# Side-chain substitutions in a minibinder for dihydroneopterin aldolase

The target is dihydroneopterin aldolase from Pseudomonadota.

Target sequence: MNDTLLLKCRRLFLRGLTVQAYIGIHDFELHAAQRIVIDVDLYVSFAGTSPKDDRIDEVVDYDFVRAVVHARIAQGHVNLQETLCDDILTHLLEHTGVMAARVSTRKPDVYPDCEAVGVEVFRAKPGVL

Starting minibinder sequence: SLSKEEKIELFFEVGVKLLEKAYEEGFKGVKRIEIPLKEDIKITALLYKAGDTIFAGMRFLKNNRLVQEILVFKDEEGKWRFVIINN

Computed backbone of the complex, before any changes:
Amino acid sequence: MNDTLLLKCRRLFLRGLTVQAYIGIHDFELHAAQRIVIDVDLYVSFAGTSPKDDRIDEVVDYDFVRAVVHARIAQGHVNLQETLCDDILTHLLEHTGVMAARVSTRKPDVYPDCEAVGVEVFRAKPGVL
Amino acid sequence: SLSKEEKIELFFEVGVKLLEKAYEEGFKGVKRIEIPLKEDIKITALLYKAGDTIFAGMRFLKNNRLVQEILVFKDEEGKWRFVIINN
Repeated sequence: MNDTLLLKCRRLFLRGLTVQAYIGIHDFELHAAQRIVIDVDLYVSFAGTSPKDDRIDEVVDYDFVRAVVHARIAQGHVNLQETLCDDILTHLLEHTGVMAARVSTRKPDVYPDCEAVGVEVFRAKPGVL
Repeated sequence: SLSKEEKIELFFEVGVKLLEKAYEEGFKGVKRIEIPLKEDIKITALLYKAGDTIFAGMRFLKNNRLVQEILVFKDEEGKWRFVIINN
């Protein structure tokens, strides 16, 4: 399963993408934005996204990932990290060059005895695995 | 010369025009547009559709380094909005 992705796909990634988001159901989360840290992995097929002329329009652009994340945050308050993860993942998979994606979100500022609390989701397009 | 706020407003107006055309044309997917302004200065737009909403990530580059970035979109009420994205 993962071997298929490794053999047929290039992995693009962003680590530590940090945004301010209105997310959560607690009173302090409803009235103020908080720091959210996001990691993204995209598995993009060699068949459709391998450059021949060293041009940015031949590959999946990292700015696309940043745009998807910021667009979802800008749409308003989110109650659950699961919802944020799922929605980002769904939009990343709308790109025809993306075969599978992994998204994690984490709240680093919630508990004094944890580095962060978060959710991670992996999803592939039907038939890819 | 334009202030930072005036530059952002100009980028917003350009982004709105690109998005109006994108909506009119039934745009789907992802498209990158580059607008060179001077030898060392360019604006790029990344158009992206998610659900029924089309977004424009507008970037100002000097010597190929990101100087300013905003995200432009039409909200659910039909109003044009932007968000400033830090470098």

All structures and outcomes here come from computational prediction, and no affinity has been measured.

## Step 1: Lysine in place of Arg32, arginine in place of Val83

These binder residues lie on strands 1 and 5. The starting design, which is the first baseline, cannot be placed reliably on the target, so neither has known partners. Predicted affinity is essentially unchanged. The placement remains uncertain, and neither substitution is kept.

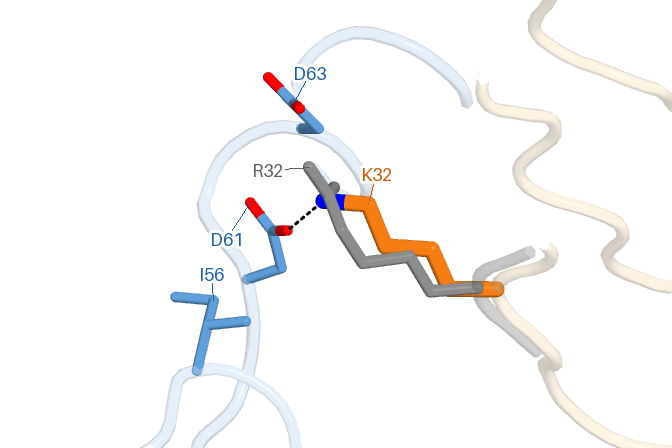
Lysine in place of Arg32 near target Ile56, Asp61 and Asp63, with the old side chain gray, the new one orange and target residues blue. Here and below, any dashes link polar atoms that lie close in one sampled model; the text goes by what most predictions agree on, which may be fewer bonds.

## Step 2: Lysine in place of Phe73

Binder Phe73, on strand 4, also has no assignable contacts. Exchanging its ring for a charged chain is predicted to impair binding. With no dependable model of the complex, the cause is unclear, and phenylalanine stays.

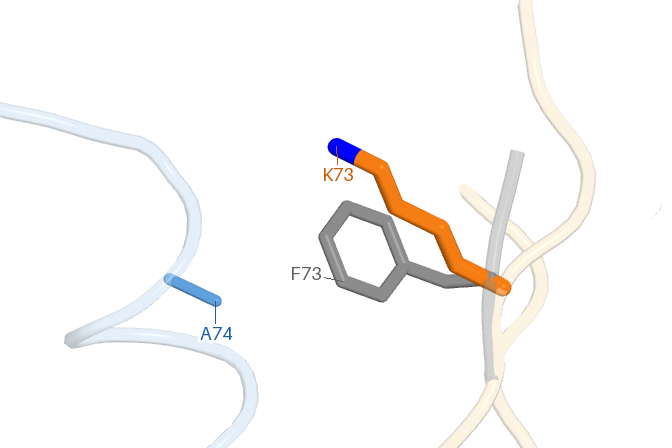
Lysine in place of Phe73, with target Ala74.

## Step 3: Asparagine in place of Leu71, lysine in place of Arg81

The binder changes on strands 4 and 5, where its partners are still undefined. The predicted effect is negative. No reliable binding mode emerges to explain this, and both substitutions are dropped.

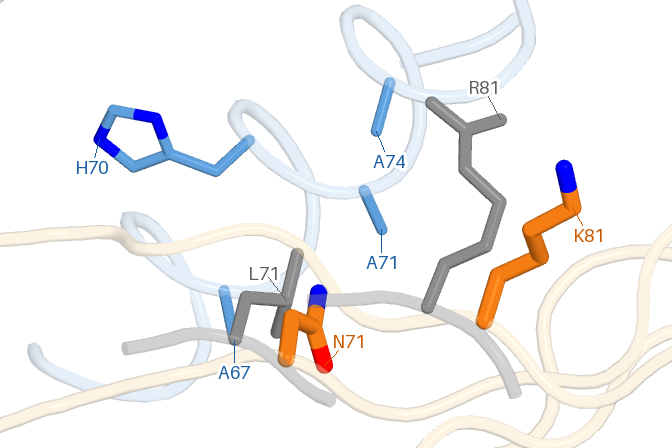
Asparagine in place of Leu71 and lysine in place of Arg81, with target Ala67, His70, Ala71 and Ala74.

## Step 4: Isoleucine in place of Tyr48, methionine in place of Ala50

Both binder residues sit on strand 2, without established contacts. Predicted affinity rises sharply, and the pair enters the baseline.

The binder now has a defined position. Its Ile48 rests against target Ala67 and Val68, while Met50 reaches target Val68, Ala71, Arg72 and His91. A compact branched residue and a flexible nonpolar one plausibly complement this helical surface, although their contributions cannot be separated.

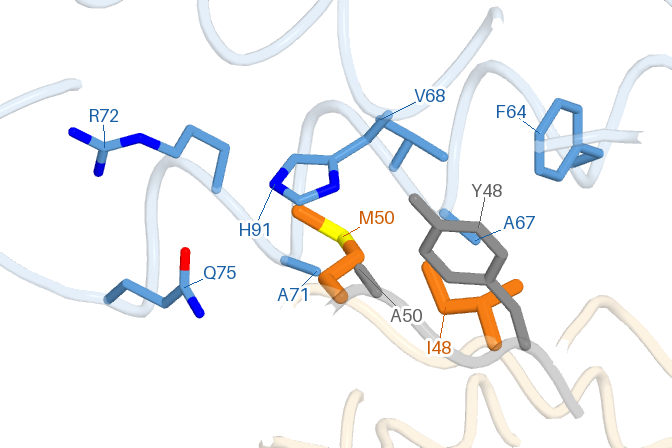
Isoleucine in place of Tyr48 and methionine in place of Ala50, with target Phe64, Ala67, Val68, Ala71, Arg72, Gln75 and His91.

## Step 5: Tyrosine in place of Met50

Binder Met50 lies among target Val68, Ala71, Arg72 and His91. With tyrosine there, predicted affinity falls, so methionine is retained.

The ring keeps those partners, adds target Gln75 and hydrogen-bonds to His91. However, binder Leu71 loses target Ala71. A rigid, bulky group may win local contacts at the expense of the fit nearby.

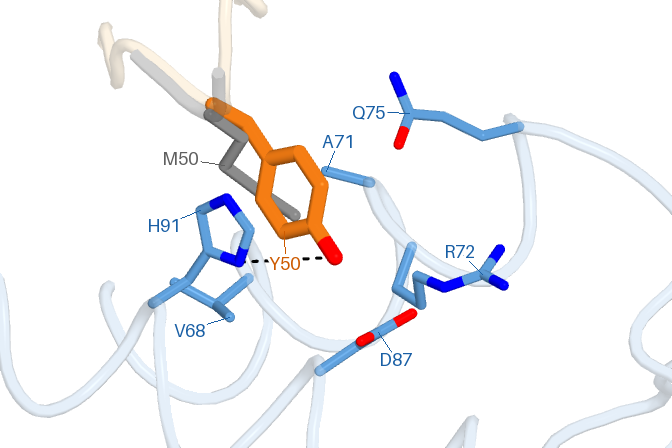
Tyrosine in place of Met50, with target Val68, Ala71, Arg72, Gln75, Asp87 and His91.

## Step 6: Lysine in place of Phe73, valine in place of Ile85

Binder Phe73 covers target Ala74, and Ile85, on strand 5, meets target His70. The predicted effect is strongly negative, and the baseline stands.

Neither new residue holds a lasting contact, and binder Leu71 separates from target Ala71. Lysine is probably a poor partner for a methyl group, and valine may be too short; either could contribute.

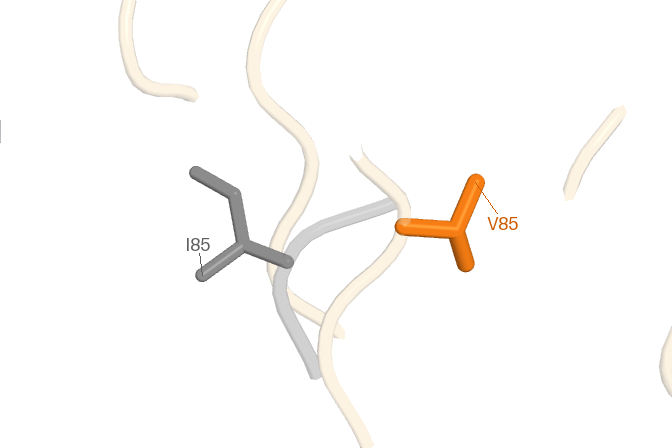
Valine in place of Ile85, with the old binder overlaid on the new pose and no target residue near enough to draw.

## Step 7: Phenylalanine in place of Leu71, methionine in place of Ile85

Binder Leu71 touches target His70 and Ala71, sharing the histidine with binder Ile85. The substitutions are predicted to impair binding severely and are discarded.

Those contacts survive, and Phe71 adds target Ala67, but binder Leu46 loses target Phe64. The altered shapes may disturb how the sheet sits, even though both residues remain hydrophobic.

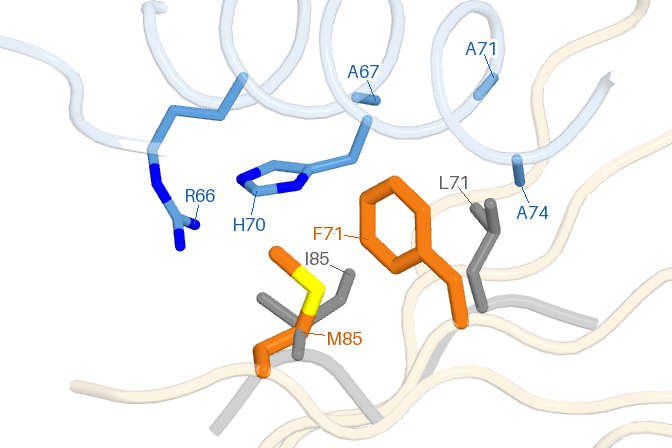
Phenylalanine in place of Leu71 and methionine in place of Ile85, with target Arg66, Ala67, His70, Ala71 and Ala74.

## Step 8: Tyrosine in place of Glu69

On strand 4, binder Glu69 forms a salt bridge with target Arg66. Predicted affinity falls with tyrosine, and glutamate stays.

Tyr69 lies against target Asp63 and Arg66 and hydrogen-bonds to the Asp63 backbone. Binder Arg59 moves away from Arg66, gaining a salt bridge to target Asp61 and packing against Asp63. These gains apparently fail to replace the original charge pair.

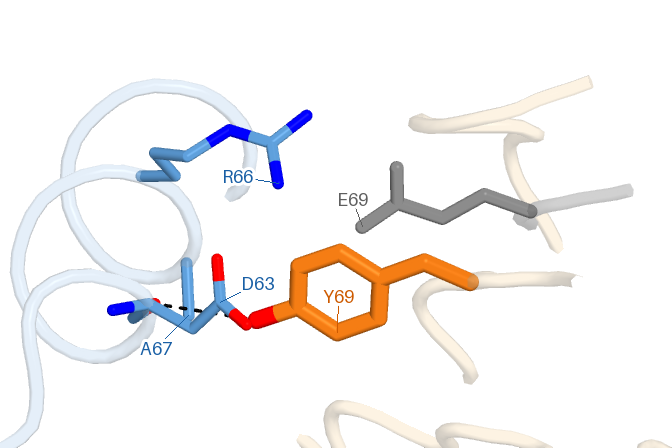
Tyrosine in place of Glu69, with target Asp63, Arg66 and Ala67.

## Step 9: Lysine in place of Arg59

Binder Arg59, on strand 3, pairs with target Asp63 but also lies near the positive Arg66. The substitution is predicted to improve binding, and Lys59 joins the baseline.

Lysine keeps both the salt bridge and the like-charged neighbor, so the contacts do not explain the gain. Its smaller charged group may simply fit more easily.

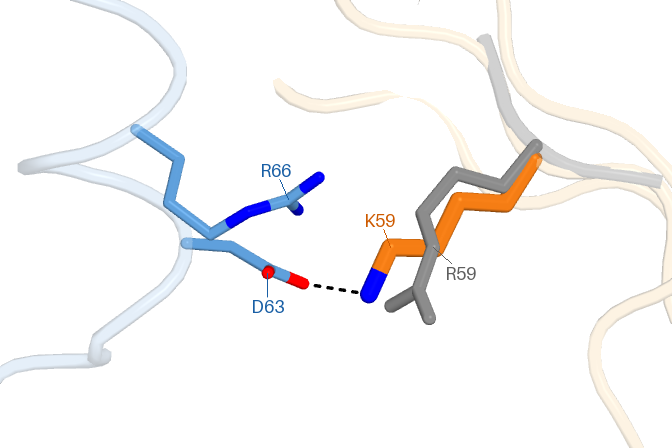
Lysine in place of Arg59, with target Asp63 and Arg66.

## Step 10: Tyrosine in place of Arg32, leucine in place of Glu69

Binder Arg32 grazes target Asp61, while Glu69 pairs with target Arg66 close to the negative Asp63. The predicted effect is negative, and neither change is carried forward.

Tyr32 finds no steady partner, and Leu69 only brushes Arg66. Binder Met50 gains target Gln75, and Lys59 leaves Arg66 and gains target Asp61, but Leu46 loses Asp63. The missing Glu69 salt bridge is a plausible cost, as in step 8.

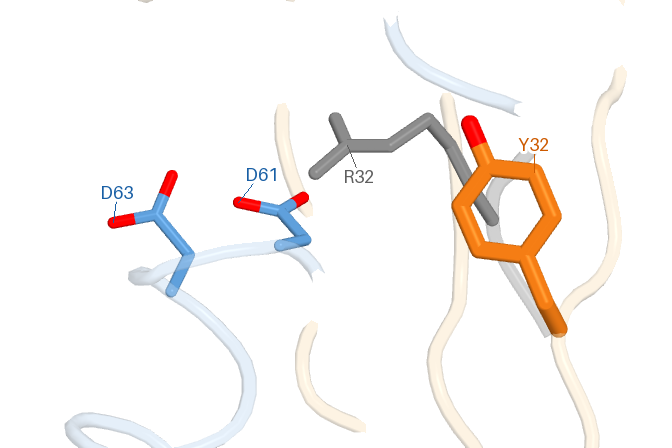
Tyrosine in place of Arg32, with target Asp61 and Asp63.

## Step 11: Methionine in place of Phe55, asparagine in place of Lys59

On binder strand 3, Phe55 spans target Ala71 and Gln75, and Lys59 pairs with target Asp63. Predicted affinity falls steeply, leaving the baseline as it was.

Met55 retains only Ala71, and neutral Asn59 scarcely reaches Asp63. Binder Ile48 also loses target Ala67 and Val68. The lost packing and charge pairing probably outweigh new contacts from binder Val30 to target His95 and from the binder's Gly51 backbone to target Glu94.

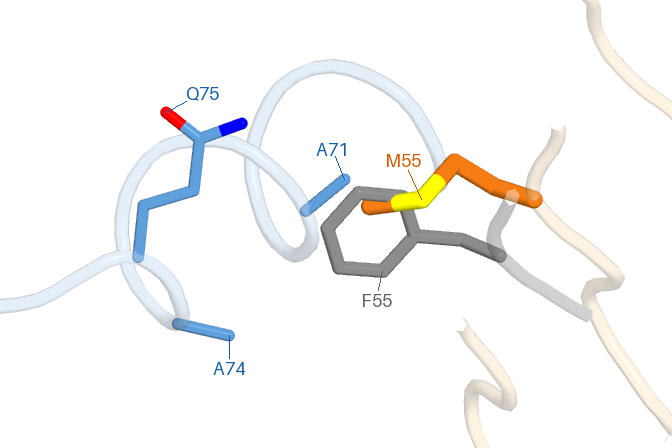
Methionine in place of Phe55, with target Ala71, Ala74 and Gln75.

## Step 12: Serine in place of Met50, isoleucine in place of Phe73

Binder Met50 contacts target Val68, Ala71, Arg72 and His91, and Phe73 covers target Ala74. The predicted effect is roughly neutral, and the pair is not adopted.

The binder shifts position. Ser50 hydrogen-bonds to His91, and Ile73 just skims Ala74. Binder Ile48 loses target Ala67 and Val68, and Phe55 loses target Gln75. Meanwhile binder Val30, Arg32 and Gly51 gain target His95, Ile56 and Glu94, respectively, which may offset the losses.

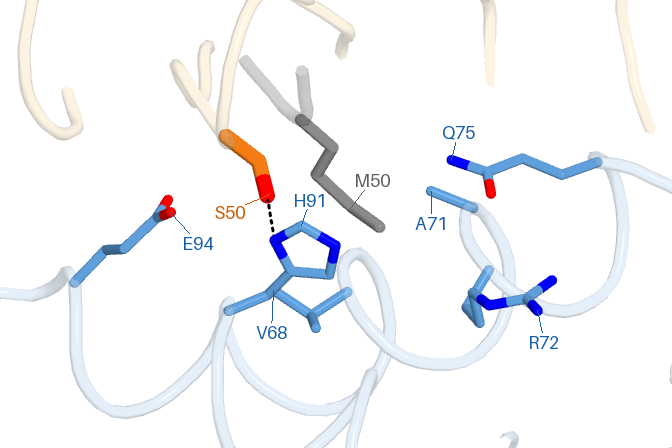
Serine in place of Met50, with target Val68, Ala71, Arg72, Gln75, His91 and Glu94.

## Step 13: Tyrosine in place of Phe55, leucine in place of Gly57

Binder Phe55 touches target Ala71 and Gln75, while Gly57, on the same strand, has no stable contact. The predicted effect is positive, and both substitutions pass into the baseline.

Tyr55 stays against Ala71 and hydrogen-bonds to Gln75. Leu57 reaches target Asp63 and Ala67, and binder Val30 gains target His95. The hydroxyl suits an amide partner and leucine seems to fill vacant space, so either or both may account for the gain.

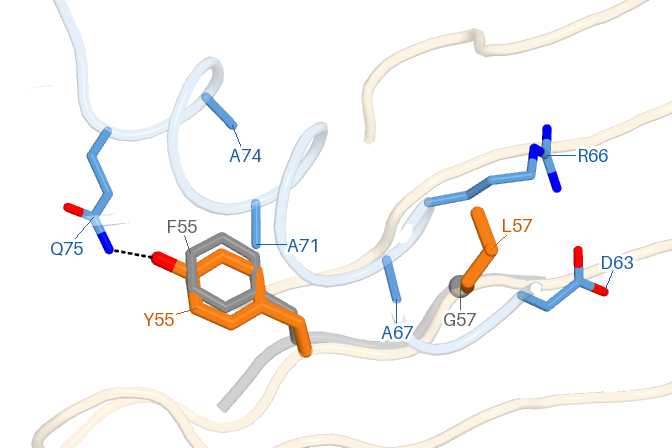
Tyrosine in place of Phe55 and leucine in place of Gly57, with target Asp63, Arg66, Ala67, Ala71, Ala74 and Gln75.

## Step 14: Alanine in place of Leu71

Binder Leu71 sits against target His70 and Ala71. Shortening it is predicted to impair binding greatly, so leucine remains.

The alanine reaches neither partner. As the only substitution, it gives direct evidence that leucine matters here, probably by filling the space between sheet and helix.

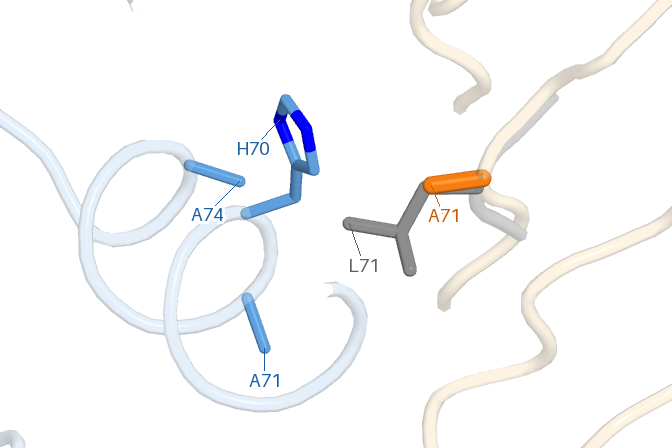
Alanine in place of Leu71, with target His70, Ala71 and Ala74.

## Step 15: Aspartate in place of Glu69, tyrosine in place of Leu71

Binder Glu69 pairs with target Arg66, and Leu71 contacts target His70 and Ala71. Predicted affinity falls markedly, and both substitutions are set aside.

Asp69 preserves the salt bridge, and binder Leu57 gains Arg66. Tyr71 keeps leucine's partners, adds target Ala67 and hydrogen-bonds to the backbone of Ala67 and Ala71. These contacts do not explain the decline. Together with step 7, it suggests that a ring fits poorly here, although the shorter acid may also contribute.

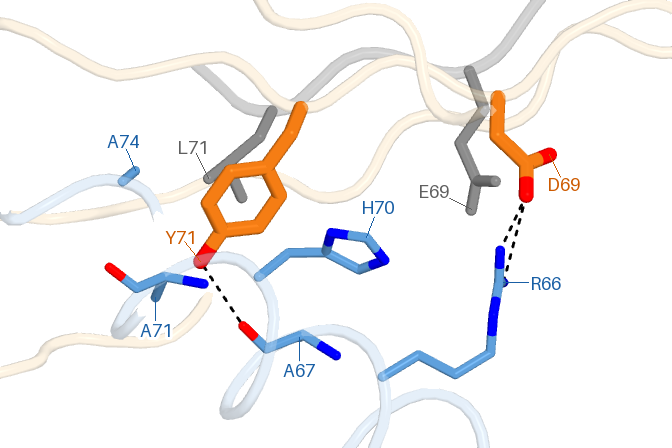
Aspartate in place of Glu69 and tyrosine in place of Leu71, with target Arg66, Ala67, His70, Ala71 and Ala74.

## Step 16: Lysine in place of both Arg32 and Glu69

Binder Arg32 now rests on target Ile56, while Glu69 pairs with target Arg66. The predicted effect is large and negative, and the baseline is kept.

Lys32 makes only glancing contact with target Ile56 and Asp61. Lys69 bridges to target Asp63 but puts a positive charge beside Arg66. Binder Lys59 gains target Asp61 and Tyr55 bonds to the target's Ala71 backbone, while Leu46 loses Asp63. Repulsion from Arg66 is a likely cost, perhaps compounded by looser packing.

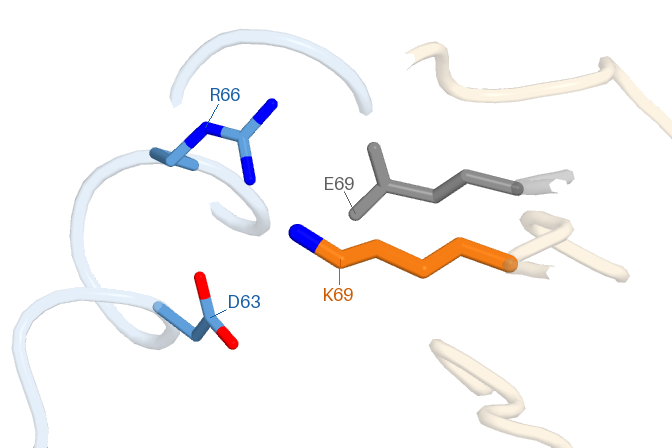
Lysine in place of Glu69, with target Asp63 and Arg66.

## Step 17: Histidine in place of Arg32, aspartate in place of Ile85

Binder Arg32 contacts target Ile56, and Ile85 contacts target His70. Predicted affinity falls by a wide margin, so neither change is retained.

His32 leaves Ile56 and hardly reaches target Asp61. Asp85 gains a salt bridge to target Arg66 and a hydrogen bond to His70. Taking a carboxylate out of water is costly, and these bonds may not repay that cost and the lost packing.

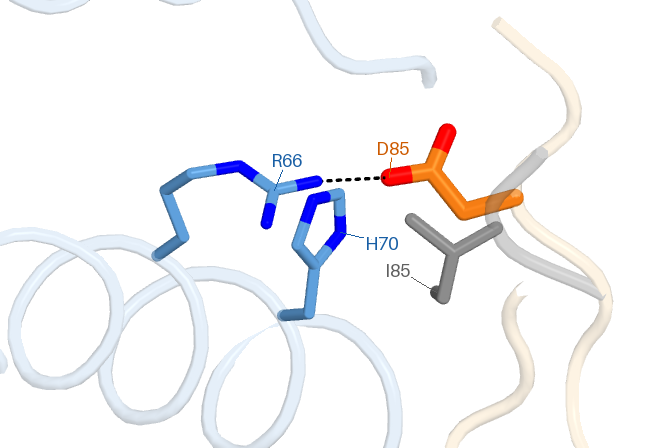
Aspartate in place of Ile85, with target Arg66 and His70.

## Step 18: Arginine in place of Lys59, tyrosine in place of Glu69

Binder Lys59 and Glu69 form salt bridges with target Asp63 and Arg66, respectively. The substitutions are predicted to impair binding and are not kept.

Arg59 only grazes Asp63. Tyr69 packs against and hydrogen-bonds to both target residues, and binder Leu57 gains Arg66. Neutral interactions appear not to make up for the lost charge pairs, in keeping with steps 8 and 9.

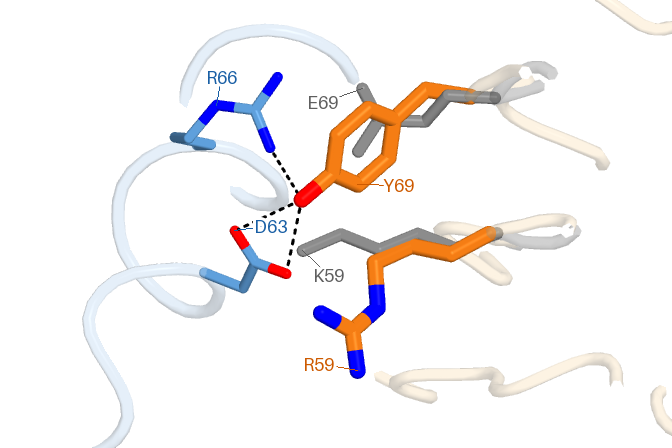
Arginine in place of Lys59 and tyrosine in place of Glu69, with target Asp63 and Arg66.

## The resulting design

The best design is the baseline from step 13, carrying Ile48, Met50, Tyr55, Leu57 and Lys59. Its interface is confidently modelled, and its predicted binding is far better than that of the start.

Final sequence: SLSKEEKIELFFEVGVKLLEKAYEEGFKGVKRIEIPLKEDIKITALLIKMGDTIYALMKFLKNNRLVQEILVFKDEEGKWRFVIINN

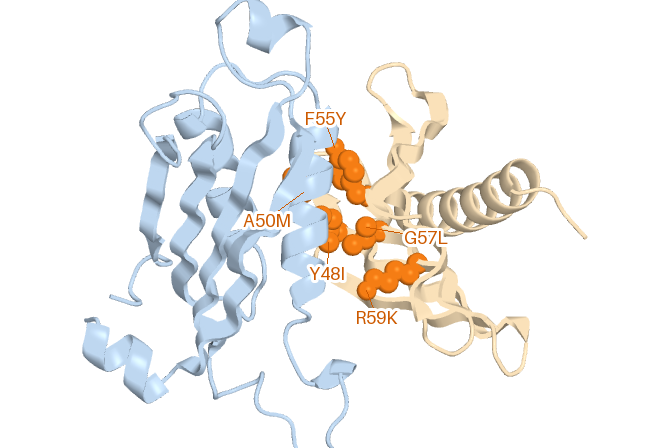
The whole final complex, with the target pale blue, the binder pale orange and side chains that differ from the start as orange spheres.

## What the predictions favor

The predictions favor a largely nonpolar sheet laid over the target helix that includes Asp63 through Gln75. Binder Leu46, Ile48, Met50 and Leu57 cover the surface around target Phe64, Ala67, Val68 and Ala71. Binder Leu71, Ile85 and Phe73 extend the packing to target His70 and Ala74, while Val30 and Arg32 reach target His95 and Ile56. Leucine at binder position 71 has especially clear support. Methionine at 50 beats tyrosine, although serine is tolerated alongside Ile73 in a shifted pose.

The preferred polar groups have specific partners: binder Lys59 for target Asp63, Glu69 for target Arg66, and Tyr55 for target Gln75.

On the binder, the predictions argue against alanine at position 71, tyrosine at 50, lysine at 73 and removal of the negative charge at 69. Rings at 71 and replacements for Ile85 also fare poorly, though these are tested only in combination. Added contacts or hydrogen bonds repeatedly accompany weaker predicted binding, so they are a poor reason to give up a well-fitting side chain or a matched charge.